The target is a NifX-family protein from Sharpea, predicted to bind an Fe-Mo cluster. Its sequence, which may be one domain of the protein, is: MKIAVPFENENVYSDFGSAKQFKVYNIEDQSIKSTQILDTKGIKFGALAVLLNEHDVKLVLLDEVSKGSASALKTNGIQYEEHVTGNCDSCVKEYLSREE

The starting design is a 92-residue minibinder: NNLEKILEAVEEENEEELVKAIKPMSPSERVAILERIYEKQTEPLYSKLSEERIDRAMDKLNKLLARVAKAKTIEEIKEIVKEVKEIIKELQ

Here is the predicted structure of the unmutated complex.
């Protein structure tokens, strides 16, 4: 499965809808197998949910998201967790440690 | 950024030309163009609308945008664009 995080300088970028990059984590056996940086290329707001879906993202760990963008994530079958801040790698590892 | 230039050029709202232009684009590019058009036409109305009406319209829009991302024919895209315009009209 793939997890994405709005990304800026190793940290969670605070606003999902205006993020210029996402860090995408490929998860296998409860561990990070690879990562990539996804450039949004000027795509914003709800269209980001479609972009993430094109890359097979199933979960976003994010800080803030508008109601419209959250609706777009849900419509595209992408789950999200709010109020995630700090180092992106640490946030993903913490998430994985909580999952059974 | 080519997407930003395309968005500016397509704001003229020639429906037939819009549909032809977005059909060969990626799913996310199609959605970005329609989302931009919707925003331009509805943003002036938001101060006069309740949050509940704005949220309901946005939910309808996002379902249409998911459909246009998967559309394969000009006819499918035309129908979706027409439904987007109907949402905008209901807000006016």
């Amino acid at each position: 499965m793939k997890i994405a995080v709005p990304f800026e300088n190793e940290n969670v970028y605070s606003d999902f809808g205006s993020a210029k990059q996402f860090k995408v984590y490929n998860i296998e056996d409860q561990s990070i197998k690879s990562t990539q940086i996804l450039d949004t290329k000027g795509i914003k707001f709800g269209a980001l949910a479609v972009l993430l879906n094109e890359h097979d993202v199933k979960l976003v760990l994010l800080d803030e998201v508008s109601k419209g963008s959250a609706s777009a994530l849900k419509t595209n079958g992408i789950q999200y967790e709010e109020h995630v801040t700090g180092n992106c790698d640490s946030c993903v590892k913490e998430y994985l440690s909580r999952e059974e | 950024n080519n997407l930003e230039k395309i968005l500016e050029a397509v704001e003229e709202e020639n429906e037939e030309e819009l549909v032809k232009a977005i059909k060969p684009m990626s799913p996310s590019e199609r959605v970005a163009i329609l989302e931009r058009i919707y925003e331009k036409q509805t943003e002036p109305l938001y101060s006069k609308l309740s949050e509940e009406r704005i949220d309901r319209a946005m939910d309808k829009l996002n379902k249409l945008l998911a459909r246009v991302a998967k559309a394969k024919t000009i006819e499918e895209i035309k129908e979706i664009v027409k439904e987007v315009k109907e949402i905008i009209k209901e807000l006016q």

Every structure and outcome here is computed, and none is measured. The binder sits on the target mainly through two helices. Helix 3 lies along the target helix running from Gly46 to Glu54, beside a loop carrying Ile43, Lys44 and Phe45. Helix 4 meets a second target helix at Lys67, Gly68, Ser71 and Ala72. Each step applies one or more swaps to the working design, the best so far.

Is Ala32Phe + Asp55Lys predicted to give the target a stronger partner? The binder's Ala32, on helix 3, grazes target Ala47, and its Asp55, on helix 4, forms a salt bridge with target Lys67.

Prediction: No, a weaker one. Phe32 packs against target Ile43, Lys44 and Ala47, but Lys55 finds no steady contact, and binder Asn62 loses its hydrogen bond to the target's Gly68 backbone. Placing a positive charge near Lys67 is the likely cost, though the swaps come together.

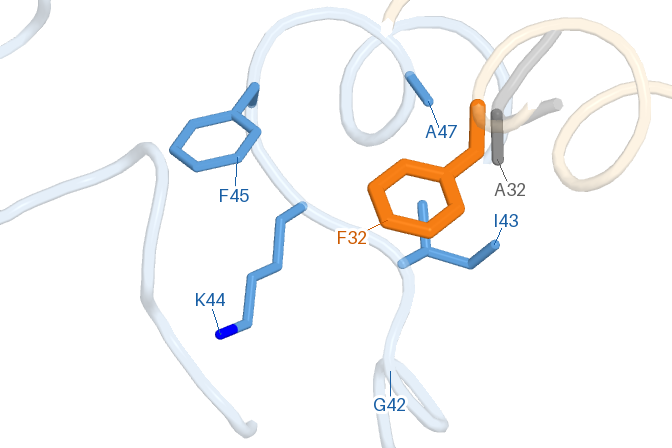
Ala32Phe near target Ile43, Lys44 and Ala47, with the old side chain gray, the new one orange and target residues blue. Dashes in these pictures mark polar contacts in a single prediction; a bond that most other predictions lack is treated as absent in the text.

Could Ala32Phe alone boost predicted binding? It replaces the small methyl group beside target Ala47 with an aromatic ring.

Prediction: No, binding likely stays level, so the swap is left out. The ring makes the same contacts as before, and binder Arg36 now rests on target Phe45, without evident benefit. This points to Asp55Lys as the cause of the previous loss.

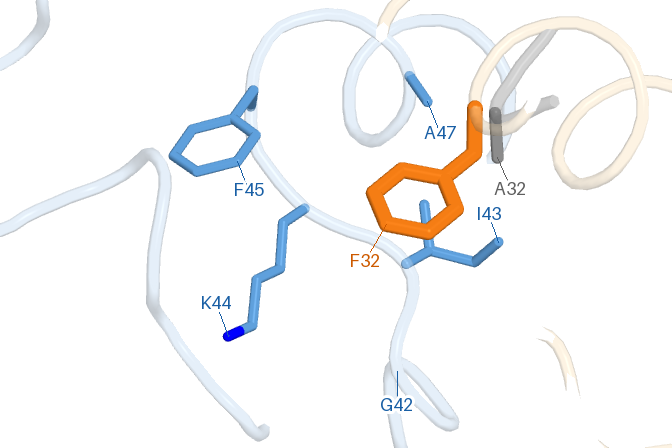
Ala32Phe beside target Ile43, Lys44, Phe45 and Ala47.

Can Pro27Val be ordered without fear of losing binding? The binder's Pro27, at the start of helix 3, rests against target Glu54.

Prediction: No, binding likely drops sharply, and no reliable pose emerges. Proline is rigid and suits the first turn of a helix, whereas valine branches close to the backbone and may disturb that turn.

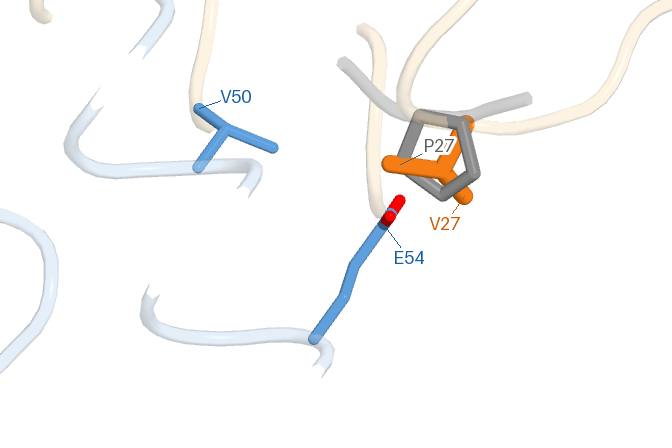
Pro27Val near target Val50 and Glu54.

Is Asp59Ser + Ala66Leu worth synthesizing, judged by its predicted affinity? On binder helix 4, Asp59 hydrogen-bonds to target Ser71, and Ala66 brushes target Thr75.

Prediction: No, it probably binds worse, and its placement is uncertain. Serine may be too short to keep the hydrogen bond, or leucine may fit poorly beside Thr75. The two effects cannot be separated.

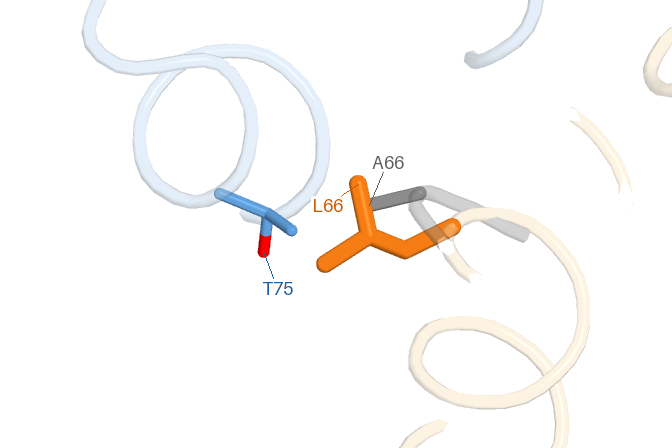
Ala66Leu beside target Thr75.

What is the expected outcome of Leu3Ala + Ala69Gly? The binder's Leu3, on helix 1, leans on target Ile43, while Ala69, on helix 4, only just reaches target Val50.

Prediction: Likely comparable to the working design, which stays. Neither smaller residue holds a steady contact with the target, suggesting that the original contacts contribute little.

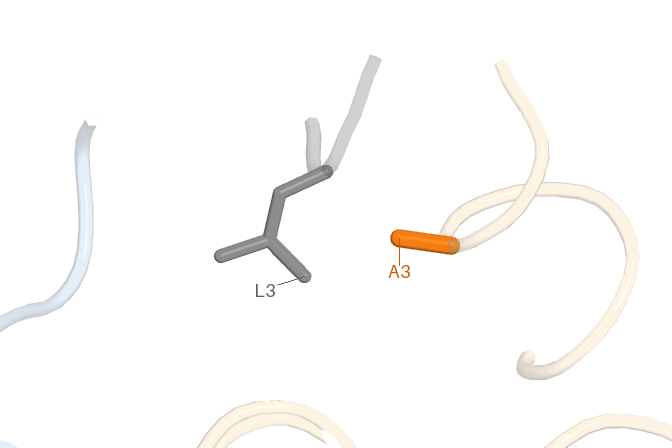
Leu3Ala, with the old binder laid onto the new pose and no target residue close enough to draw.

Would Ala69Val improve on the working design? This enlarges the binder side chain that sits at the edge of target Val50.

Prediction: No, it is a large setback, with no dependable pose. Since glycine was tolerated here, the position probably has room for a small residue but not for a branched one.

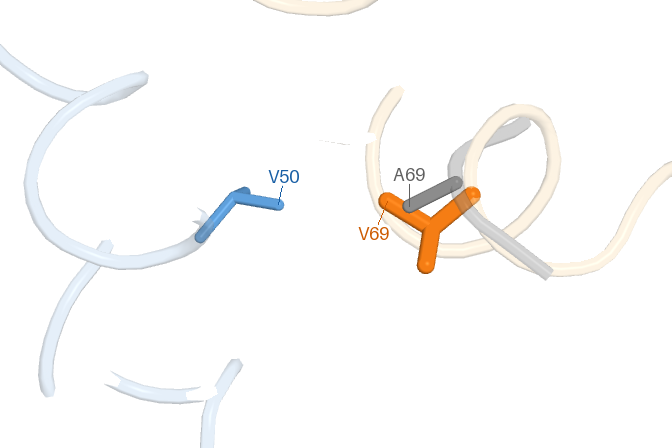
Ala69Val next to target Val50.

Is Glu35Gln expected to make a stronger partner for the target? The binder's Glu35, on helix 3, lies against target Gly46 and hydrogen-bonds to the backbone of Gly46 and Ala47.

Prediction: No, a far weaker one that cannot be placed with confidence. The first turn of a helix exposes backbone NH groups and a partial positive charge, which suit a carboxylate. In this design, a neutral amide may hold that spot too weakly.

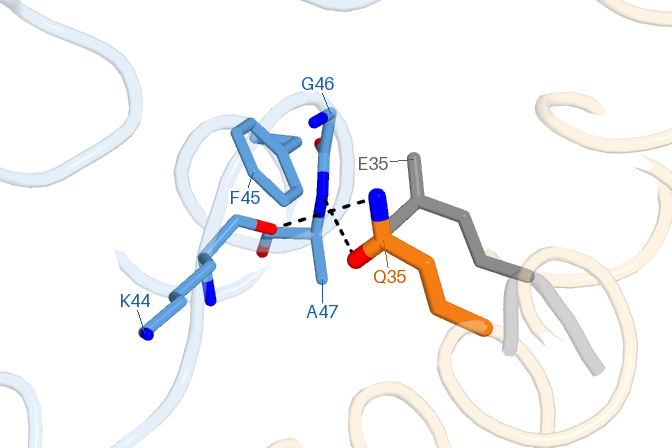
Glu35Gln near target Lys44, Phe45, Gly46 and Ala47.

Could Glu51Asp + Ala66Gly strengthen modelled binding? Both sit on binder helix 4, where Glu51 lightly touches target Lys67 and Ala66 lightly touches target Thr75.

Prediction: No, the pair likely reduces binding greatly, and the pose becomes unreliable. Aspartate has less reach toward the lysine, and both new residues favor a helix less than those they replace. Either swap could be responsible.

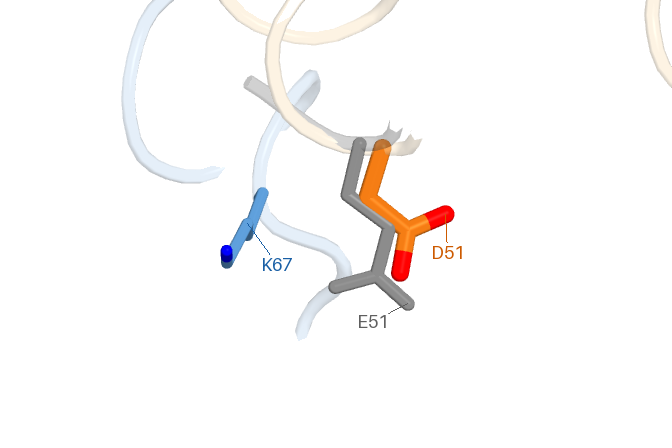
Glu51Asp near target Lys67.

Is Ala66His safe to order if binding must be preserved? It puts a polar ring where the binder's alanine skims target Thr75.

Prediction: No, binding likely drops. His66 does pack against Thr75, so the contacts do not explain the loss. Variants carrying leucine, glycine or histidine here all fall behind, perhaps because alanine supports the helix with little bulk, although only histidine is tested alone.

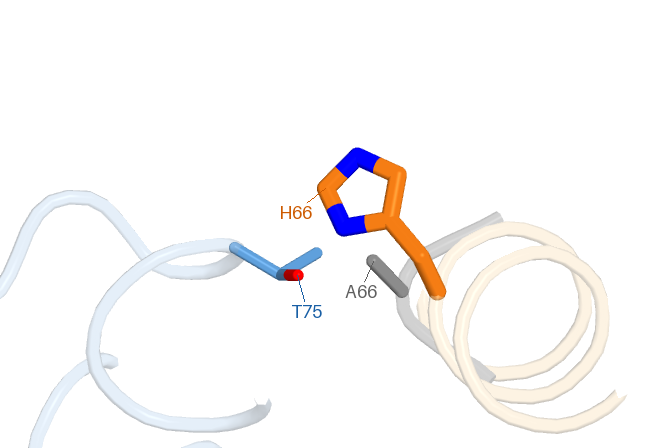
Ala66His beside target Thr75.

Is Val31Leu worth making if the goal is a gain in predicted binding? The binder's Val31, on helix 3, nestles against target Ala47 and Val50.

Prediction: No, it probably binds much worse, and no convincing pose is found. Leucine is also hydrophobic but reaches farther, so it may hold the helices apart where they need to approach closely.

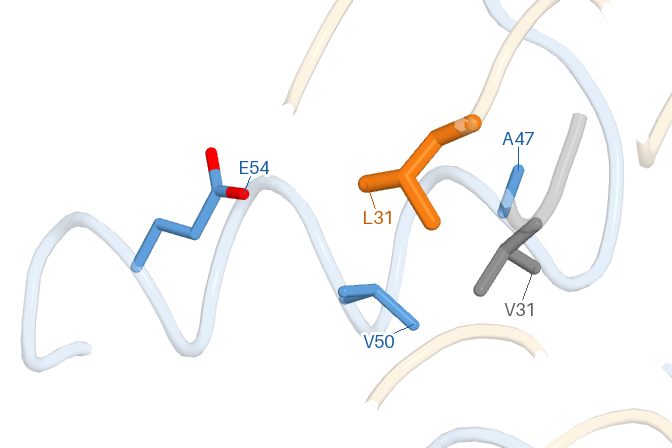
Val31Leu near target Ala47, Val50 and Glu54.

How is Ser26Ala expected to compare with the working design? The binder's Ser26, in the loop before helix 3, makes only glancing contact with target Glu54.

Prediction: Likely comparable, and the swap is not kept. Ala26 touches Glu54 just as lightly, so the hydroxyl appears to matter little.

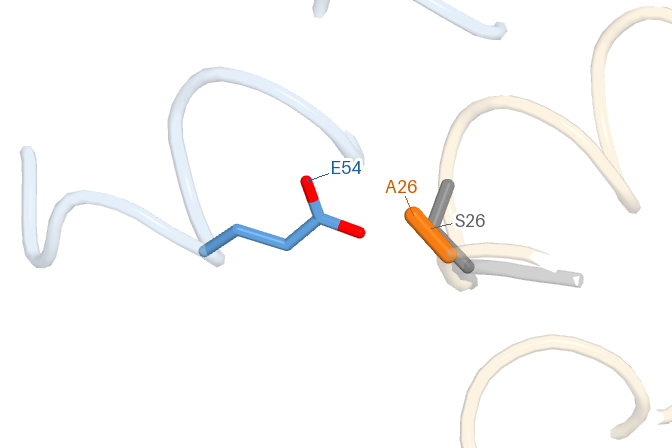
Ser26Ala near target Glu54.

Would Ser28Ala + Arg56Glu be an improvement? The binder's Ser28, on helix 3, packs against target Val50 and Leu51 and hydrogen-bonds to target Glu54 through both side chain and backbone. Arg56, on binder helix 4, has no steady target contact.

Prediction: Yes, an improvement, and both swaps enter the working design. Ala28 packs against Leu51, while Glu56 makes no lasting contact. Alanine may suit the hydrophobic patch better than a hydroxyl does, and glutamate could help through overall charge or helix stability. Neither can take the credit alone.

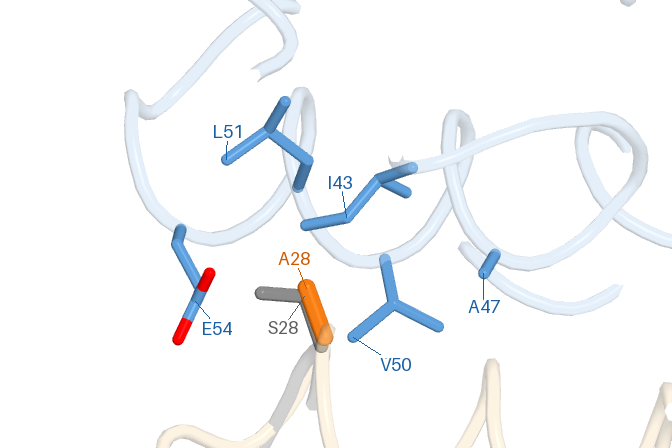
Ser28Ala among target Ile43, Ala47, Val50, Leu51 and Glu54.

Is Glu39Leu predicted to offer the target a stronger partner? The binder's Glu39, farther along helix 3, just grazes target Phe45.

Prediction: Yes, a stronger partner, and the swap is carried forward. Leu39 packs against Phe45. A hydrophobic side chain can cover an aromatic ring without the cost of pulling a charge out of water, which probably explains the gain.

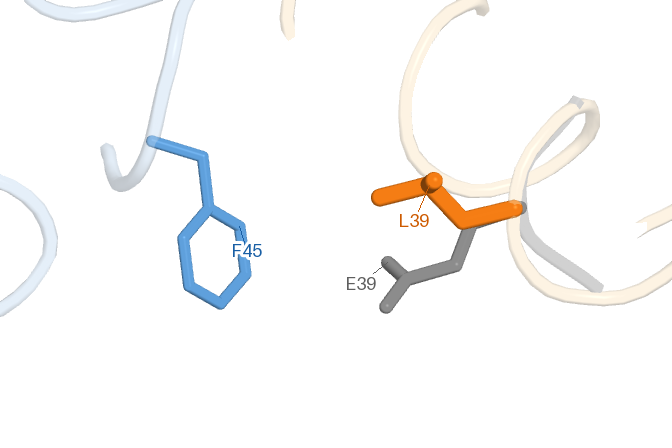
Glu39Leu beside target Phe45.

Could Val31Ala boost predicted binding? This trims the binder side chain that rests on target Ala47 and Val50.

Prediction: Yes, it likely boosts binding, and it joins the working design. Ala31 keeps both contacts, and neighboring binder Ala32 now packs against target Ile43. Together with the leucine result, this suggests that less bulk lets helix 3 settle closer. Alanine also favors a helix more than valine does.

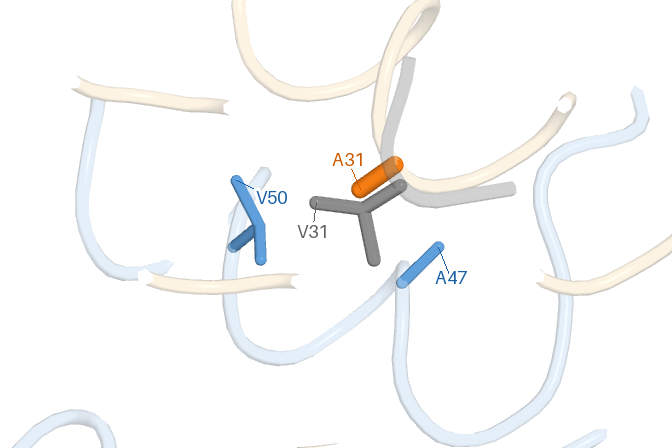
Val31Ala against target Ala47 and Val50.

Can Glu29Gln be ordered without risking binding? The binder's Glu29, on helix 3, has only a faint contact with target Ile43.

Prediction: Yes, binding should hold steady, though with no gain the swap is set aside. Gln29 stays just as peripheral, so the charge here seems unimportant.

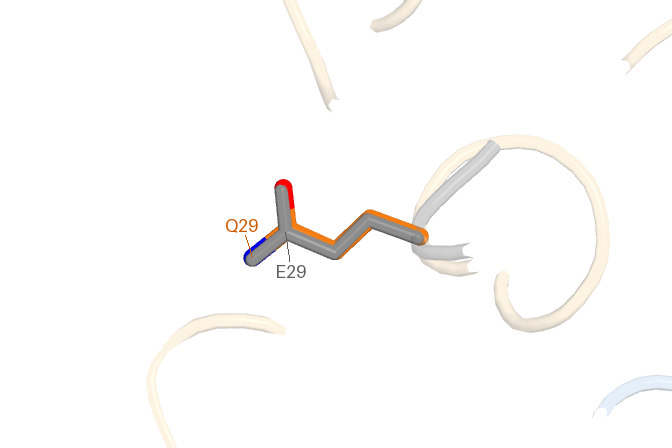
Glu29Gln, with no target residue near enough to draw.

Does the predicted affinity of Glu35Asp + Glu51Trp make it worth synthesizing? In the working design, binder Glu35 packs against target Phe45 and Gly46 and hydrogen-bonds to the backbone of Gly46 and Ala47. Binder Glu51 now forms a salt bridge with target Lys67.

Prediction: No, it probably binds worse. Asp35 only brushes the target from Lys44 to Ala47, apparently too short to make the hydrogen bonds. Trp51 has no steady contact, although binder Asp55 gains packing against Lys67. Each swap removes a polar interaction, so the blame may be shared.

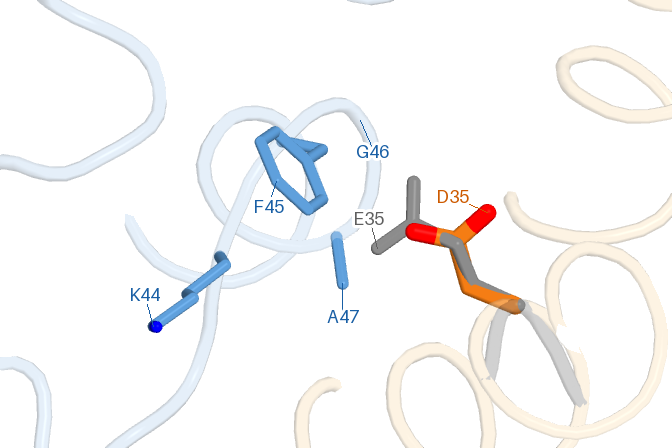
Glu35Asp near target Lys44, Phe45, Gly46 and Ala47.

What should be expected of Ala28Tyr? In the working design, binder Ala28 sits against target Val50 and Leu51, with its backbone hydrogen-bonded to target Glu54.

Prediction: Binding is likely much impaired. Tyr28 reaches target Ile43 as well as Val50 and Leu51, but the bond to Glu54 disappears. Binder Glu35 also loses its packing on target Phe45, and binder Asn62 its hydrogen bond to target Ser71. The large ring probably shifts the binder, disturbing both helices.

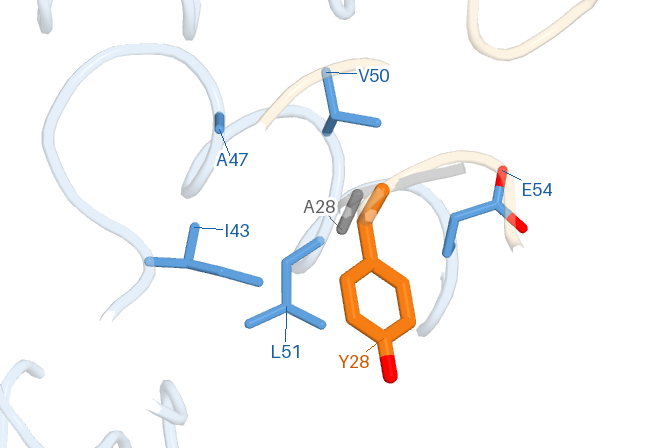
Ala28Tyr among target Ile43, Ala47, Val50, Leu51 and Glu54.

Would Glu35Gln improve on the present working design? Binder Glu35 still lies against target Phe45 and Gly46 and bonds to the backbone of Gly46 and Ala47.

Prediction: No, the two are roughly equal, and glutamate stays. Gln35 hydrogen-bonds to the target backbone at Lys44, Gly46 and Ala47 and packs against Phe45. The same swap was very costly in the starting design, so the swaps adopted since may hold helix 3 well enough to make the charge dispensable. Glutamine also keeps the reach that aspartate lacks.

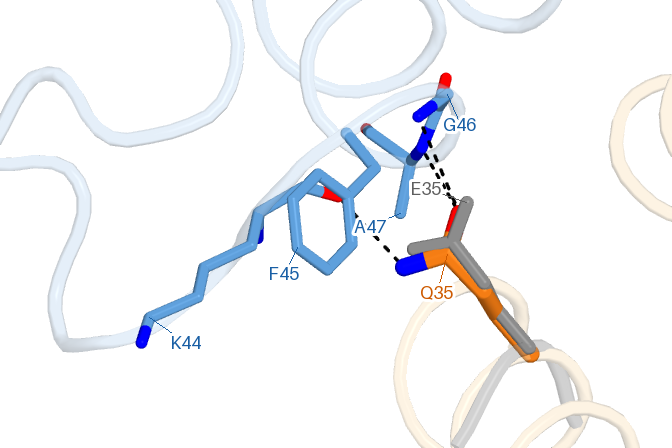
Glu35Gln beside target Lys44, Phe45, Gly46 and Ala47.

The best design overall carries Ser28Ala + Val31Ala + Glu39Leu + Arg56Glu. It is predicted to bind far better than the start, with a confidently modelled interface. Its sequence is: NNLEKILEAVEEENEEELVKAIKPMSPAERAAILERIYLKQTEPLYSKLSEERIDEAMDKLNKLLARVAKAKTIEEIKEIVKEVKEIIKELQ

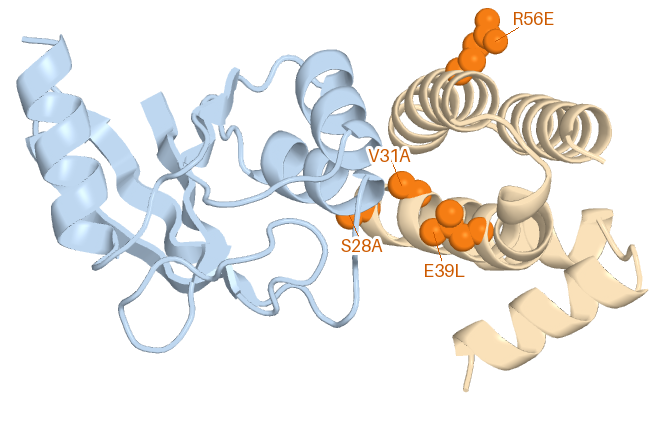
The whole final complex, with the target pale blue, the binder pale orange and side chains that differ from the start shown as orange spheres.

For this target, the predictions favor a binder whose helix 3 presents small side chains to the target's Ala47, Val50 and Leu51. Alanine suits binder positions 28 and 31, with Pro27 starting the helix against target Glu54. Position 39 does well with a hydrophobic leucine against target Phe45. Position 35 appears to need a side chain long enough to hydrogen-bond to the target backbone at Gly46 and Ala47. Glutamate serves in both settings tested, and glutamine only in the improved design.

On binder helix 4, the predictions favor keeping the acidic Glu51 and Asp55 near target Lys67. The modelled interface also retains binder Met58 against target Gly68, Asp59 bonded to target Ser71, and Asn62 engaging target Gly68, Ser71 and Ala72, though none of these is tested alone.

The predictions argue against extra bulk at binder positions 28, 31, 66 and 69, valine in place of Pro27, and a positive charge facing target Lys67. Added contact is not enough in itself: Phe32, His66 and Tyr28 each reach more of the target, and none improves predicted binding.